# Designing a minibinder for a DUF2470 domain

The binder covers a mostly helical surface of a DUF2470 domain-containing protein from Oscillatoriophycideae, where nonpolar and charged side chains lie beside a loop. The binder is a 65-residue miniprotein that faces this surface with two helices.

Target sequence: MSNHASQGAPLNEKLLAKISAHLNEDHLDDLLACARVMGGLTWAEQATVVSLDTTGINLDVSGCEKRQSLRLEFPTHVEGVLSLRRTLENMITESRAQLSWQAKQD

Starting binder: SRRLRRLREIIATTRALIALLQAKPKGAAAAKWARFLVRALKENLEDLLEEAEEEEEEEEEEEQQ

The predicted pose of the binder on its target:
């Protein structure tokens, strides 16, 4: 049985669009980290959100004169604003940690 | 009605999340996230309240017919 209190307020298309815009305005370095680590696109220099839904993020990734679509799936279906925030924060934190670890191994 | 009951549940959940986000930001980055989310949720709440008011009026009109 899902815990609706831990999901937060329910998502809708308007909220998803606002969250997508916020990510593109204030979290570009975070999106790039996810594209490089989770997407494996080590050539990436920029990533922006094209769309956000309850199962993942669609990114537009560019760099090194390449451009590619990238789908990053959430580990679970996300139904609310709070769980979406937590999921995004976890993905960003993990990706940044992996980049820091990789820099040390070099 | 079932729709009005659902709207009232969403309204209550939205208010609770706004209160939670306003009460305890966990750092500068979290505070920025919280301010953005509070603004977005308040806009959504306004739409929900209008929708619920319209639904209440429709149910009252149907009962009087």
């Amino acid at each position: 049985m899902s815990n609706h209190a831990s999901q937060g307020a329910p998502l809708n298309e308007k909220l998803l669009a606002k969250i997508s815009a916020h990510l593109n305005e204030d979290h570009l370095d975070d999106l790039l980290a996810c594209a490089r680590v989770m997407g494996g696109l080590t050539w990436a220099e920029q990533a922006t959100v094209v769309s956000l839904d309850t199962t993942g993020i669609n990114l537009d990734v560019s760099g090194c004169e390449k451009r590619q679509s990238l789908r990053l799936e959430f580990p679970t279906h996300v139904e609310g604003v709070l769980s979406l925030r937590r999921t995004l924060e976890n993905m960003i934190t993990e990706s940044r940690a992996q980049l820091s670890w990789q820099a040390k191994q070099d | 009605s079932r729709r009005l009951r659902r709207l009232r549940e969403i309204i209550a959940t939205t208010r609770a999340l706004i209160a939670l986000l306003q009460a305890k930001p966990k750092g500068a980055a979290a505070a920025k996230w919280a301010r953005f989310l509070v603004r977005a949720l308040k806009e959504n709440l306004e739409d929900l309240l209008e929708e619920a008011e319209e639904e209440e009026e429709e149910e009252e009109e149907e009962e009087q017919q």

All structures and outcomes here are computed, and none has been confirmed by experiment. Each design mutates the parent sequence, meaning the best binder so far, and is compared with it.

## Design 1: L17I, A40R, N44T

Problem: What follows from L17I in helix 1 with A40R and N44T in helix 2?

Solution: Predicted binding is far weaker, with no reliable placement of the binder, so the parent sequence stays. Its L17 rests against target G8, A9, V81 and L82, and its N44 hydrogen-bonds to target N12. Arginine at 40 may be repelled by nearby target K18.

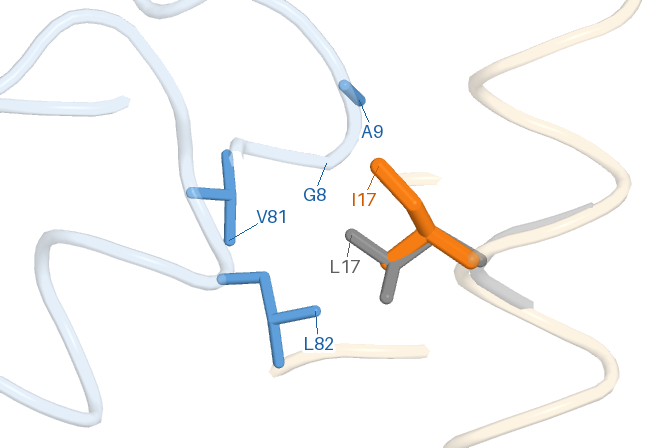
L17I on the parent's pose near target G8, A9, V81 and L82, with the old side chain gray, the new one orange and target residues blue. These views use one predicted model apiece and draw its polar contacts as dashes; some don't hold up in repeat predictions, and the text doesn't count them.

## Design 2: L17M, D47E

Problem: How do two conservative mutations, L17M and D47E, fare?

Solution: The modelled interface deteriorates sharply, and both are dropped. M17 keeps target G8, A9 and L82 but loses V81, while E47 preserves the salt bridge to target K14. These modest differences do not explain so large a decline.

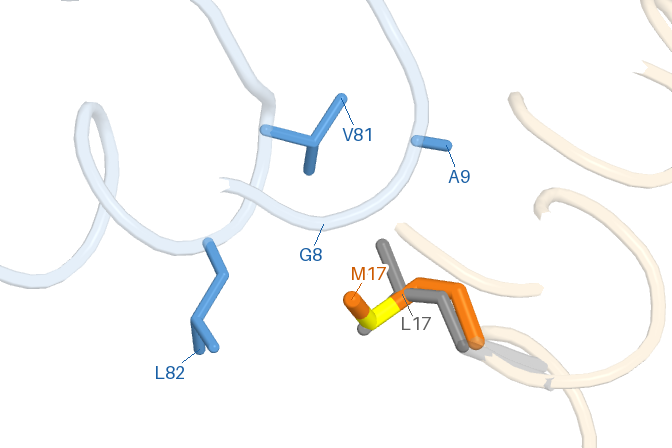
L17M beside target G8, A9, V81 and L82.

## Design 3: L17G, L21I, L37V, L41F

Problem: What happens when four leucines change through L17G, L21I, L37V and L41F?

Solution: The design is predicted to bind far worse and is discarded, its pose uncertain. In the parent, L37 contacts target I19 and V81, and L41 contacts target L15. Glycine and valine shrink this nonpolar face, and both tend to weaken helices.

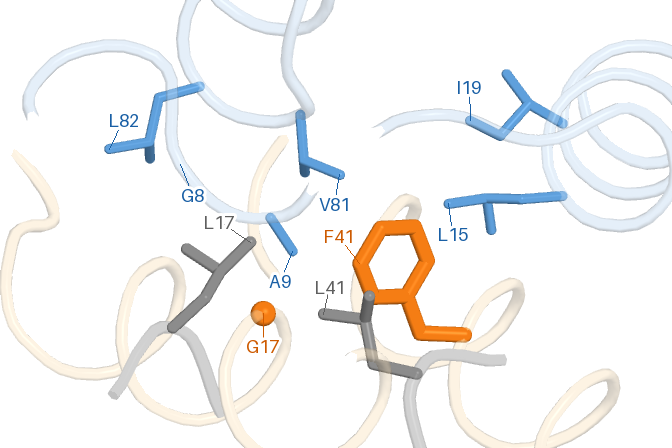
L41F and L17G near target A9, L15, I19, V81 and L82.

## Design 4: L21A, L41F

Problem: What does L21A in helix 1 do together with L41F in helix 2?

Solution: The pair is expected to reduce affinity greatly and is not kept. No dependable complex emerges. L21 only grazes target R85 in the parent, though it might support the binder's fold, and phenylalanine may crowd target L15.

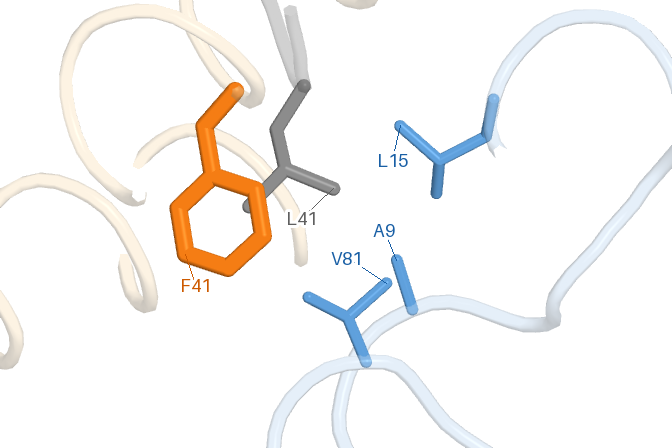
L41F near target A9, L15 and V81.

## Design 5: T14E, F36L, E43I, N44S

Problem: How does the binder respond to T14E, F36L, E43I and N44S?

Solution: It is expected to be a much weaker binder, so the parent remains. Isoleucine cannot reproduce E43's salt bridge to target K18, and leucine removes the ring lying against target K18, I19 and H22. The new contacts cannot be read reliably.

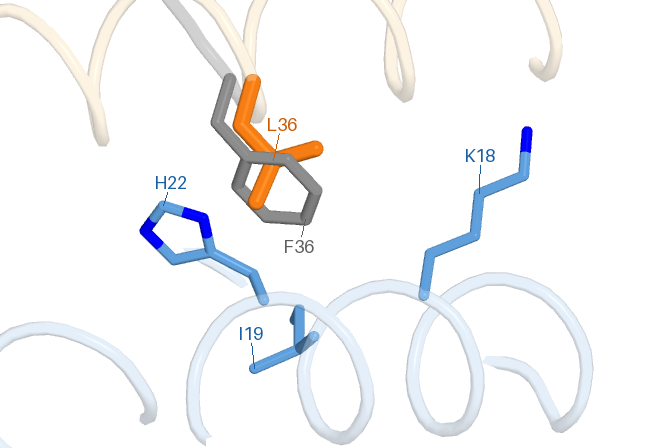
F36L on the parent's pose, with target K18, I19 and H22.

## Design 6: L20P, F36N, L37P

Problem: What comes of L20P in helix 1 with F36N and L37P in helix 2?

Solution: Predicted binding is much weaker, without a trustworthy pose, and the design is set aside. Proline lacks the backbone hydrogen that helices need, so both may distort, including the segment where L37 meets target I19 and V81.

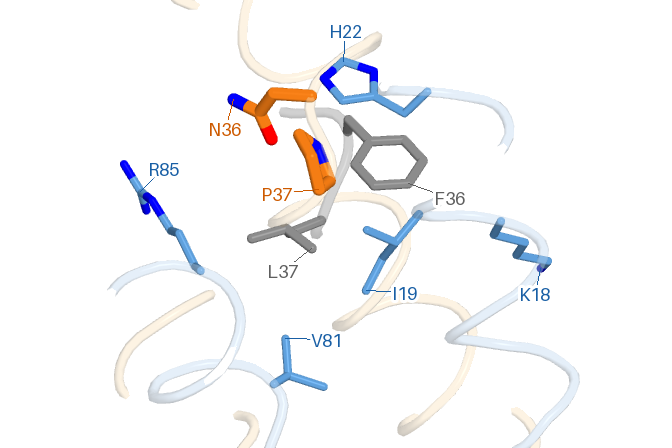
F36N and L37P on the parent's pose, near target I19, H22, V81 and R85.

## Design 7: I10W, W33K, F36L

Problem: What is the effect of combining I10W, W33K and F36L?

Solution: The modelled interface deteriorates severely, and the parent stands. Its W33 spans target I19, H22, L23 and H27, a partly nonpolar patch that lysine probably covers poorly. Tryptophan also adds bulk beside target P10. The new arrangement is unresolved.

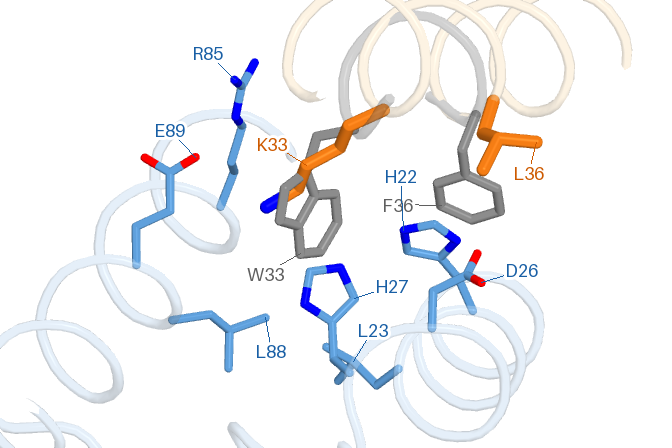
W33K and F36L on the parent's pose, near target H22, L23, H27 and R85.

## Design 8: F36H, E43G

Problem: How do F36H and E43G, both in helix 2, affect the design?

Solution: It is predicted to bind much worse and is dropped, with no clear docking position. Histidine puts a more polar ring by target I19. Glycine gives up the salt bridge to target K18 and may loosen the helix.

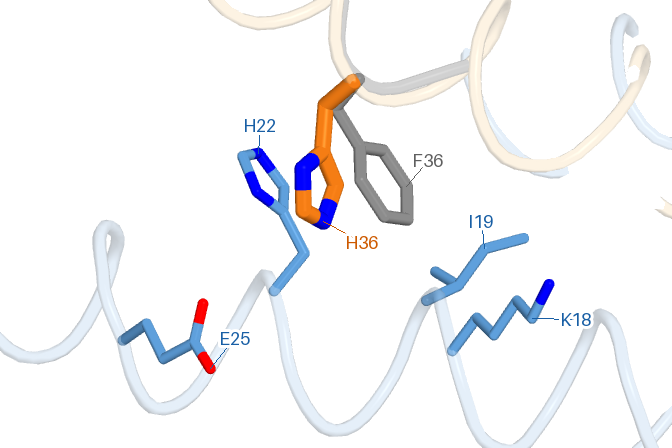
F36H on the parent's pose, with target K18, I19, H22 and E25.

## Design 9: W33L, A40E

Problem: What results from W33L and A40E in helix 2?

Solution: A large reduction in affinity is expected, so neither carries forward. The pose is doubtful. Leucine lacks the broad ring that meets target L23 and H27, and glutamate may not fit where A40 skims target L15 and K18.

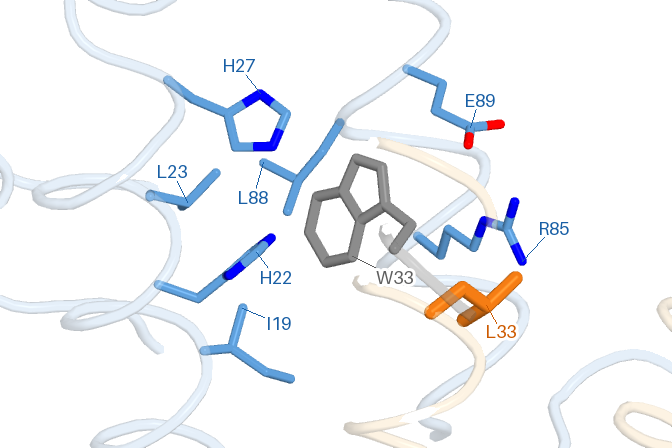
W33L on the parent's pose, near target I19, H22, L23 and H27.

## Design 10: L17V, F36L, L41F, E43D

Problem: Each of L17V, F36L, L41F and E43D keeps its chemical class, so what happens?

Solution: Predicted binding is far weaker, with no settled pose, and the parent is retained. Shapes still change: aspartate may fall short of target K18, and F41 may crowd target L15. No single cause can be isolated.

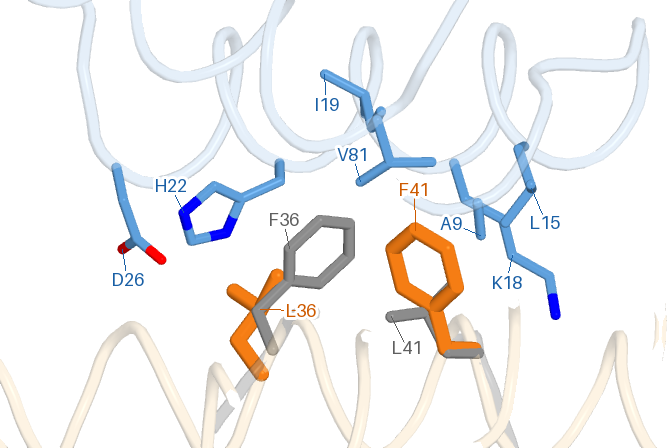
F36L and L41F on the parent's pose, near target L15, K18, I19 and H22.

## Design 11: L21I, A40V

Problem: What do two branched side chains, from L21I and A40V, bring?

Solution: This is expected to be a far weaker binder and is discarded. Its placement is unreliable. Arginine, glutamate and valine at 40 have all accompanied steep declines, suggesting little room near target L15 and K18, though none is tested alone.

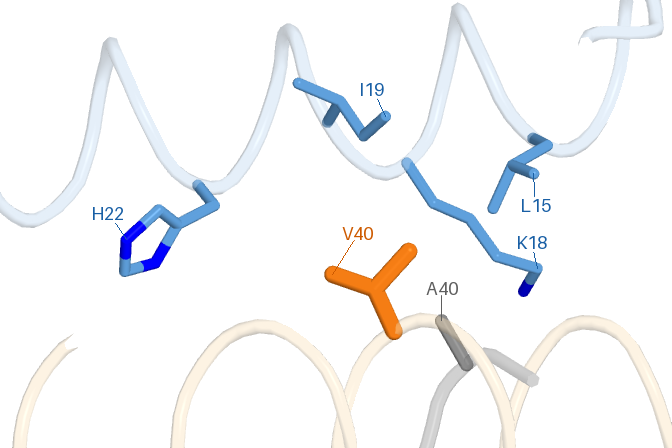
A40V beside target L15, K18, I19 and H22.

## Design 12: L20Y, A30Y, W33S, F36L

Problem: What if L20Y and the loop mutation A30Y add rings while W33S and F36L remove them?

Solution: The modelled interface deteriorates greatly, leaving the parent in place and no credible pose. The tyrosines occupy positions that only brush target L82 and R85, and probably cannot replace the rings covering target I19 and H22.

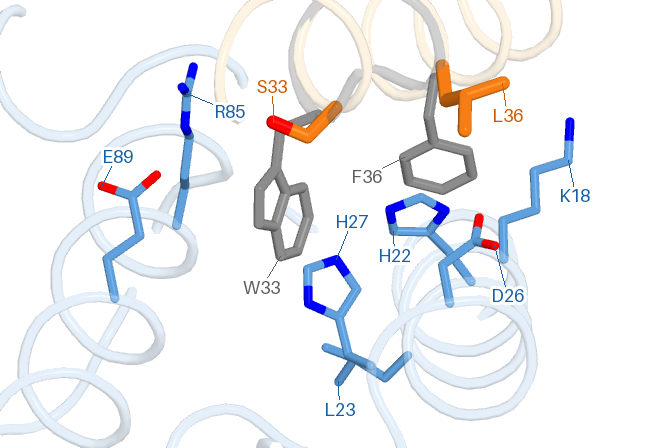
W33S and F36L on the parent's pose, near target K18, H22, L23 and H27.

## Design 13: R39K, N44M

Problem: How do R39K and N44M in helix 2 compare with the parent?

Solution: The design is predicted to bind far worse and is not kept. R39 has no stable target contact in the parent, whereas methionine cannot replicate N44's hydrogen bond to target N12. That loss may contribute, but the pose is too uncertain to tell.

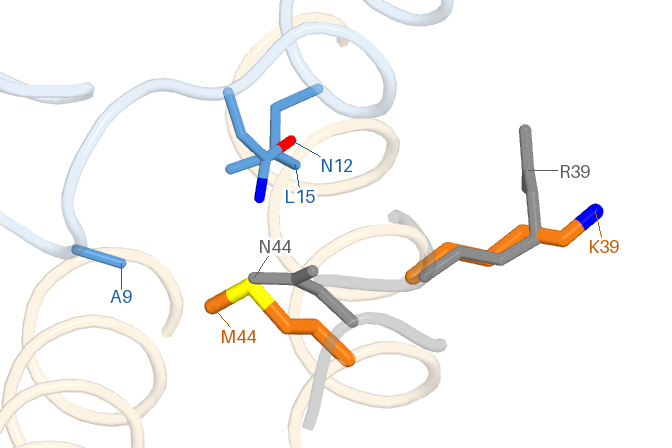
N44M and R39K, with target A9, N12 and L15.

## Design 14: E9Y, I10A

Problem: What do the neighbouring mutations E9Y and I10A do in helix 1?

Solution: The modelled interface improves, and this becomes the parent sequence. A10 still touches target P10, while Y9, like E9, has no lasting contact. Binder L37 gains target R85, and binder L17 leaves target G8 and A9. The smaller alanine may let the helices resettle, but its effect cannot be separated from tyrosine's.

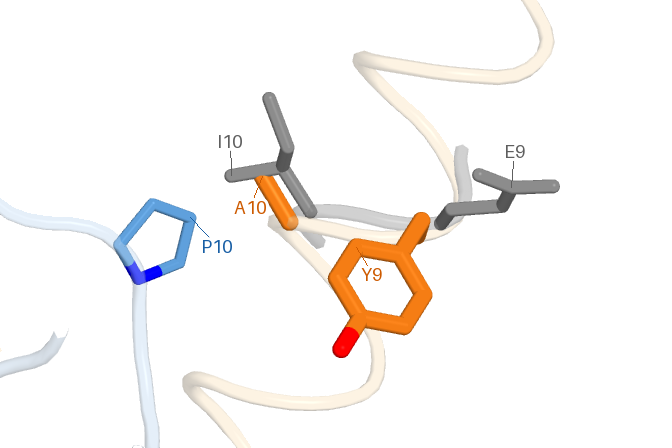
I10A and E9Y, with target P10.

## Design 15: L21Q, L37Y

Problem: What follows from L21Q in helix 1 and L37Y in helix 2?

Solution: Predicted binding is much weaker, with no convincing pose, so both are dropped. The parent's L37 sits against target I19 and R85, where tyrosine may be too large. Glutamine makes the binder more polar near target R85.

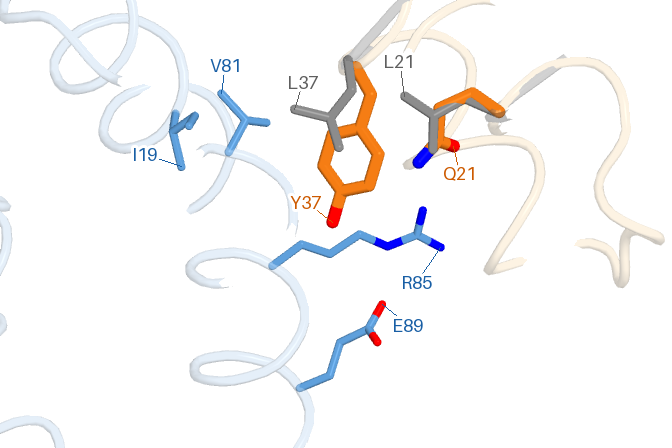
L37Y and L21Q on the parent's pose, near target I19, V81, R85 and E89.

## Design 16: L17S, L20F, K24L, W33F

Problem: How do L17S, L20F, W33F and the loop mutation K24L act together?

Solution: They are expected to enhance affinity, and all enter the parent sequence. S17 loses target V81 but hydrogen-bonds to the backbone of target A9, which the earlier replacements at 17 cannot do through their side chains. F20 packs against target L82, and L24 grazes target R85. F33 keeps an aromatic ring, exchanging target L23 and H27 for I19, R85 and L88.

Binder L21 and L41 gain target L82 and V81, respectively, while A10 and N44 lose their hold on the target. Fuller nonpolar coverage may outweigh those losses.

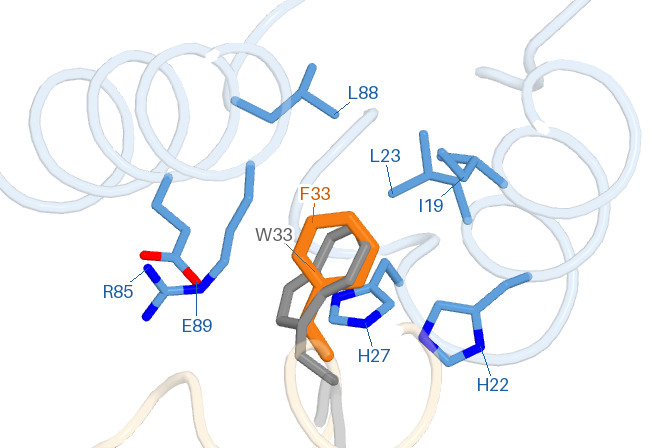
W33F among target I19, H22, L23, H27, R85 and L88.

## Design 17: Y9F, L21M

Problem: What is the effect of Y9F and L21M in helix 1?

Solution: The design is predicted to bind worse, and the parent stays. Neither ring at 9 contacts the target consistently, and M21 touches target L82 and R85 just as leucine does. The contacts leave the decline unexplained.

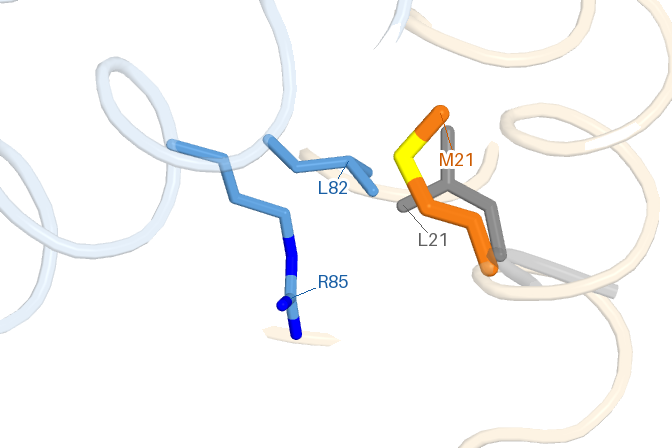
L21M beside target L82 and R85.

## Design 18: T13A, F36S, N44H

Problem: What comes of T13A in helix 1 with F36S and N44H in helix 2?

Solution: Predicted binding is stronger, making this the new parent sequence. A13 settles against target A9, and H44 against target L15 and K18, where N44 had only skimmed target N12. S36 gives up target K18, I19 and H22 but hydrogen-bonds to target H27. Binder F33 moves from target I19 and H22 to L23 and H27, and binder K32 also gains target H27.

The small serine may permit this repacking. Earlier replacements at 36 differ in side chain, companion mutations and parent, so they do not show that phenylalanine is essential.

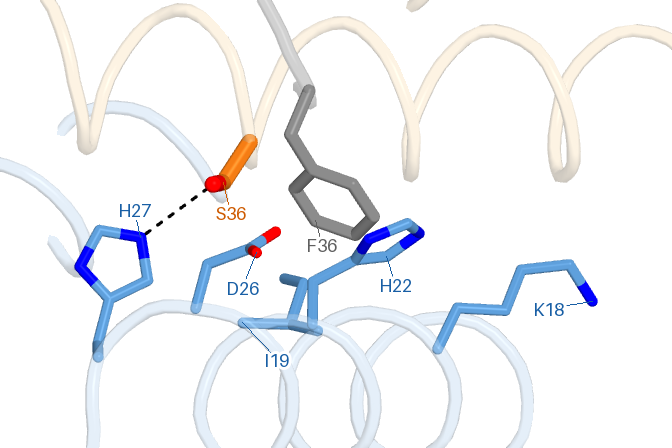
F36S near target K18, I19, H22, D26 and H27.

## Design 19: F20I, K32Y, E43Q

Problem: How does the interface respond to F20I, K32Y and E43Q?

Solution: It deteriorates in the model, and the parent is kept. I20 still contacts target L82, and Q43 retains target K18 and H22, though without a negative charge. Y32 trades a hydrogen bond to the target D26 backbone and contact with H27 for target D30, E89 and I92. Binder Y9 gains target H4, but S36 no longer packs against target H27. Reduced contact around H27 may outweigh the additions.

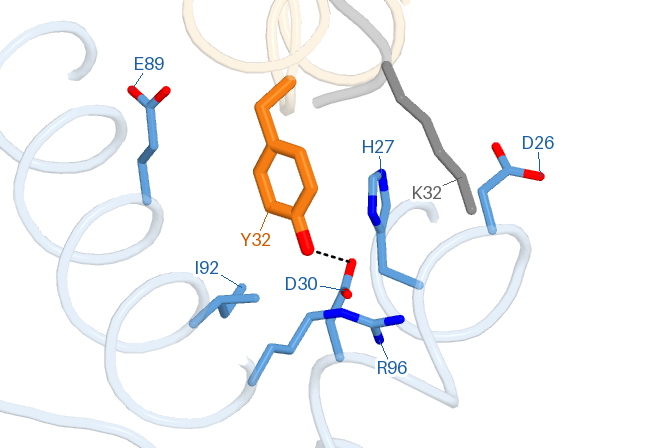
K32Y near target D26, H27, D30, E89 and I92.

## The resulting binder

Design 18 is the best overall and is predicted to bind far better than the start, with a confidently modelled interface. It carries E9Y, I10A, T13A, L17S, L20F, K24L, W33F, F36S and N44H.

Final binder: SRRLRRLRYAIAATRASIAFLQALPKGAAAAKFARSLVRALKEHLEDLLEEAEEEEEEEEEEEQQ

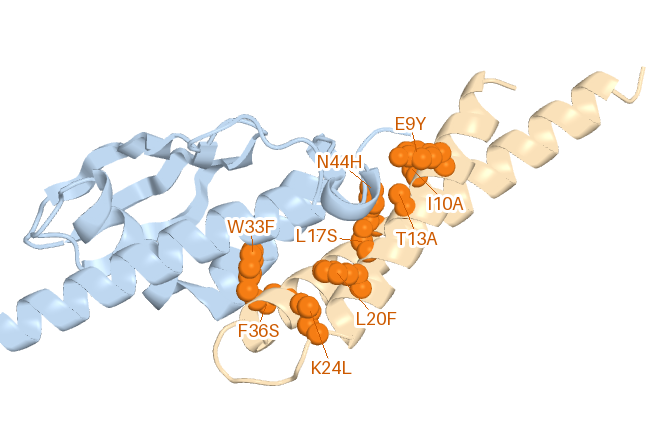
The final complex, with the target pale blue, the binder pale orange and side chains that differ from the start as orange spheres.

## What the predictions favor on this target

The predictions favor a nonpolar centre. Binder F20 and L21 cover target L82, while L37 and L41 cover target L15, I19, V81 and R85. An aromatic residue at 33 meets target L23, H27, R85, L88 and E89.

Small side chains suit the close approaches: binder A13 and S17 at target A9, S36 at target H27, and A40 at target K18 and I19. Around the rim, binder Y9 lies on target P10 and H44 on target L15 and K18. Binder K32 and E43 hydrogen-bond to target D26 and H22, and R39, D47 and E51 form salt bridges with target D26, K18 and K14, respectively.

The predictions argue against helical prolines, nonaromatic residues at 33, larger residues at 40 and replacing the leucines at 21, 37 or 41. Every design combines mutations, so these preferences are inferences from groups of changes.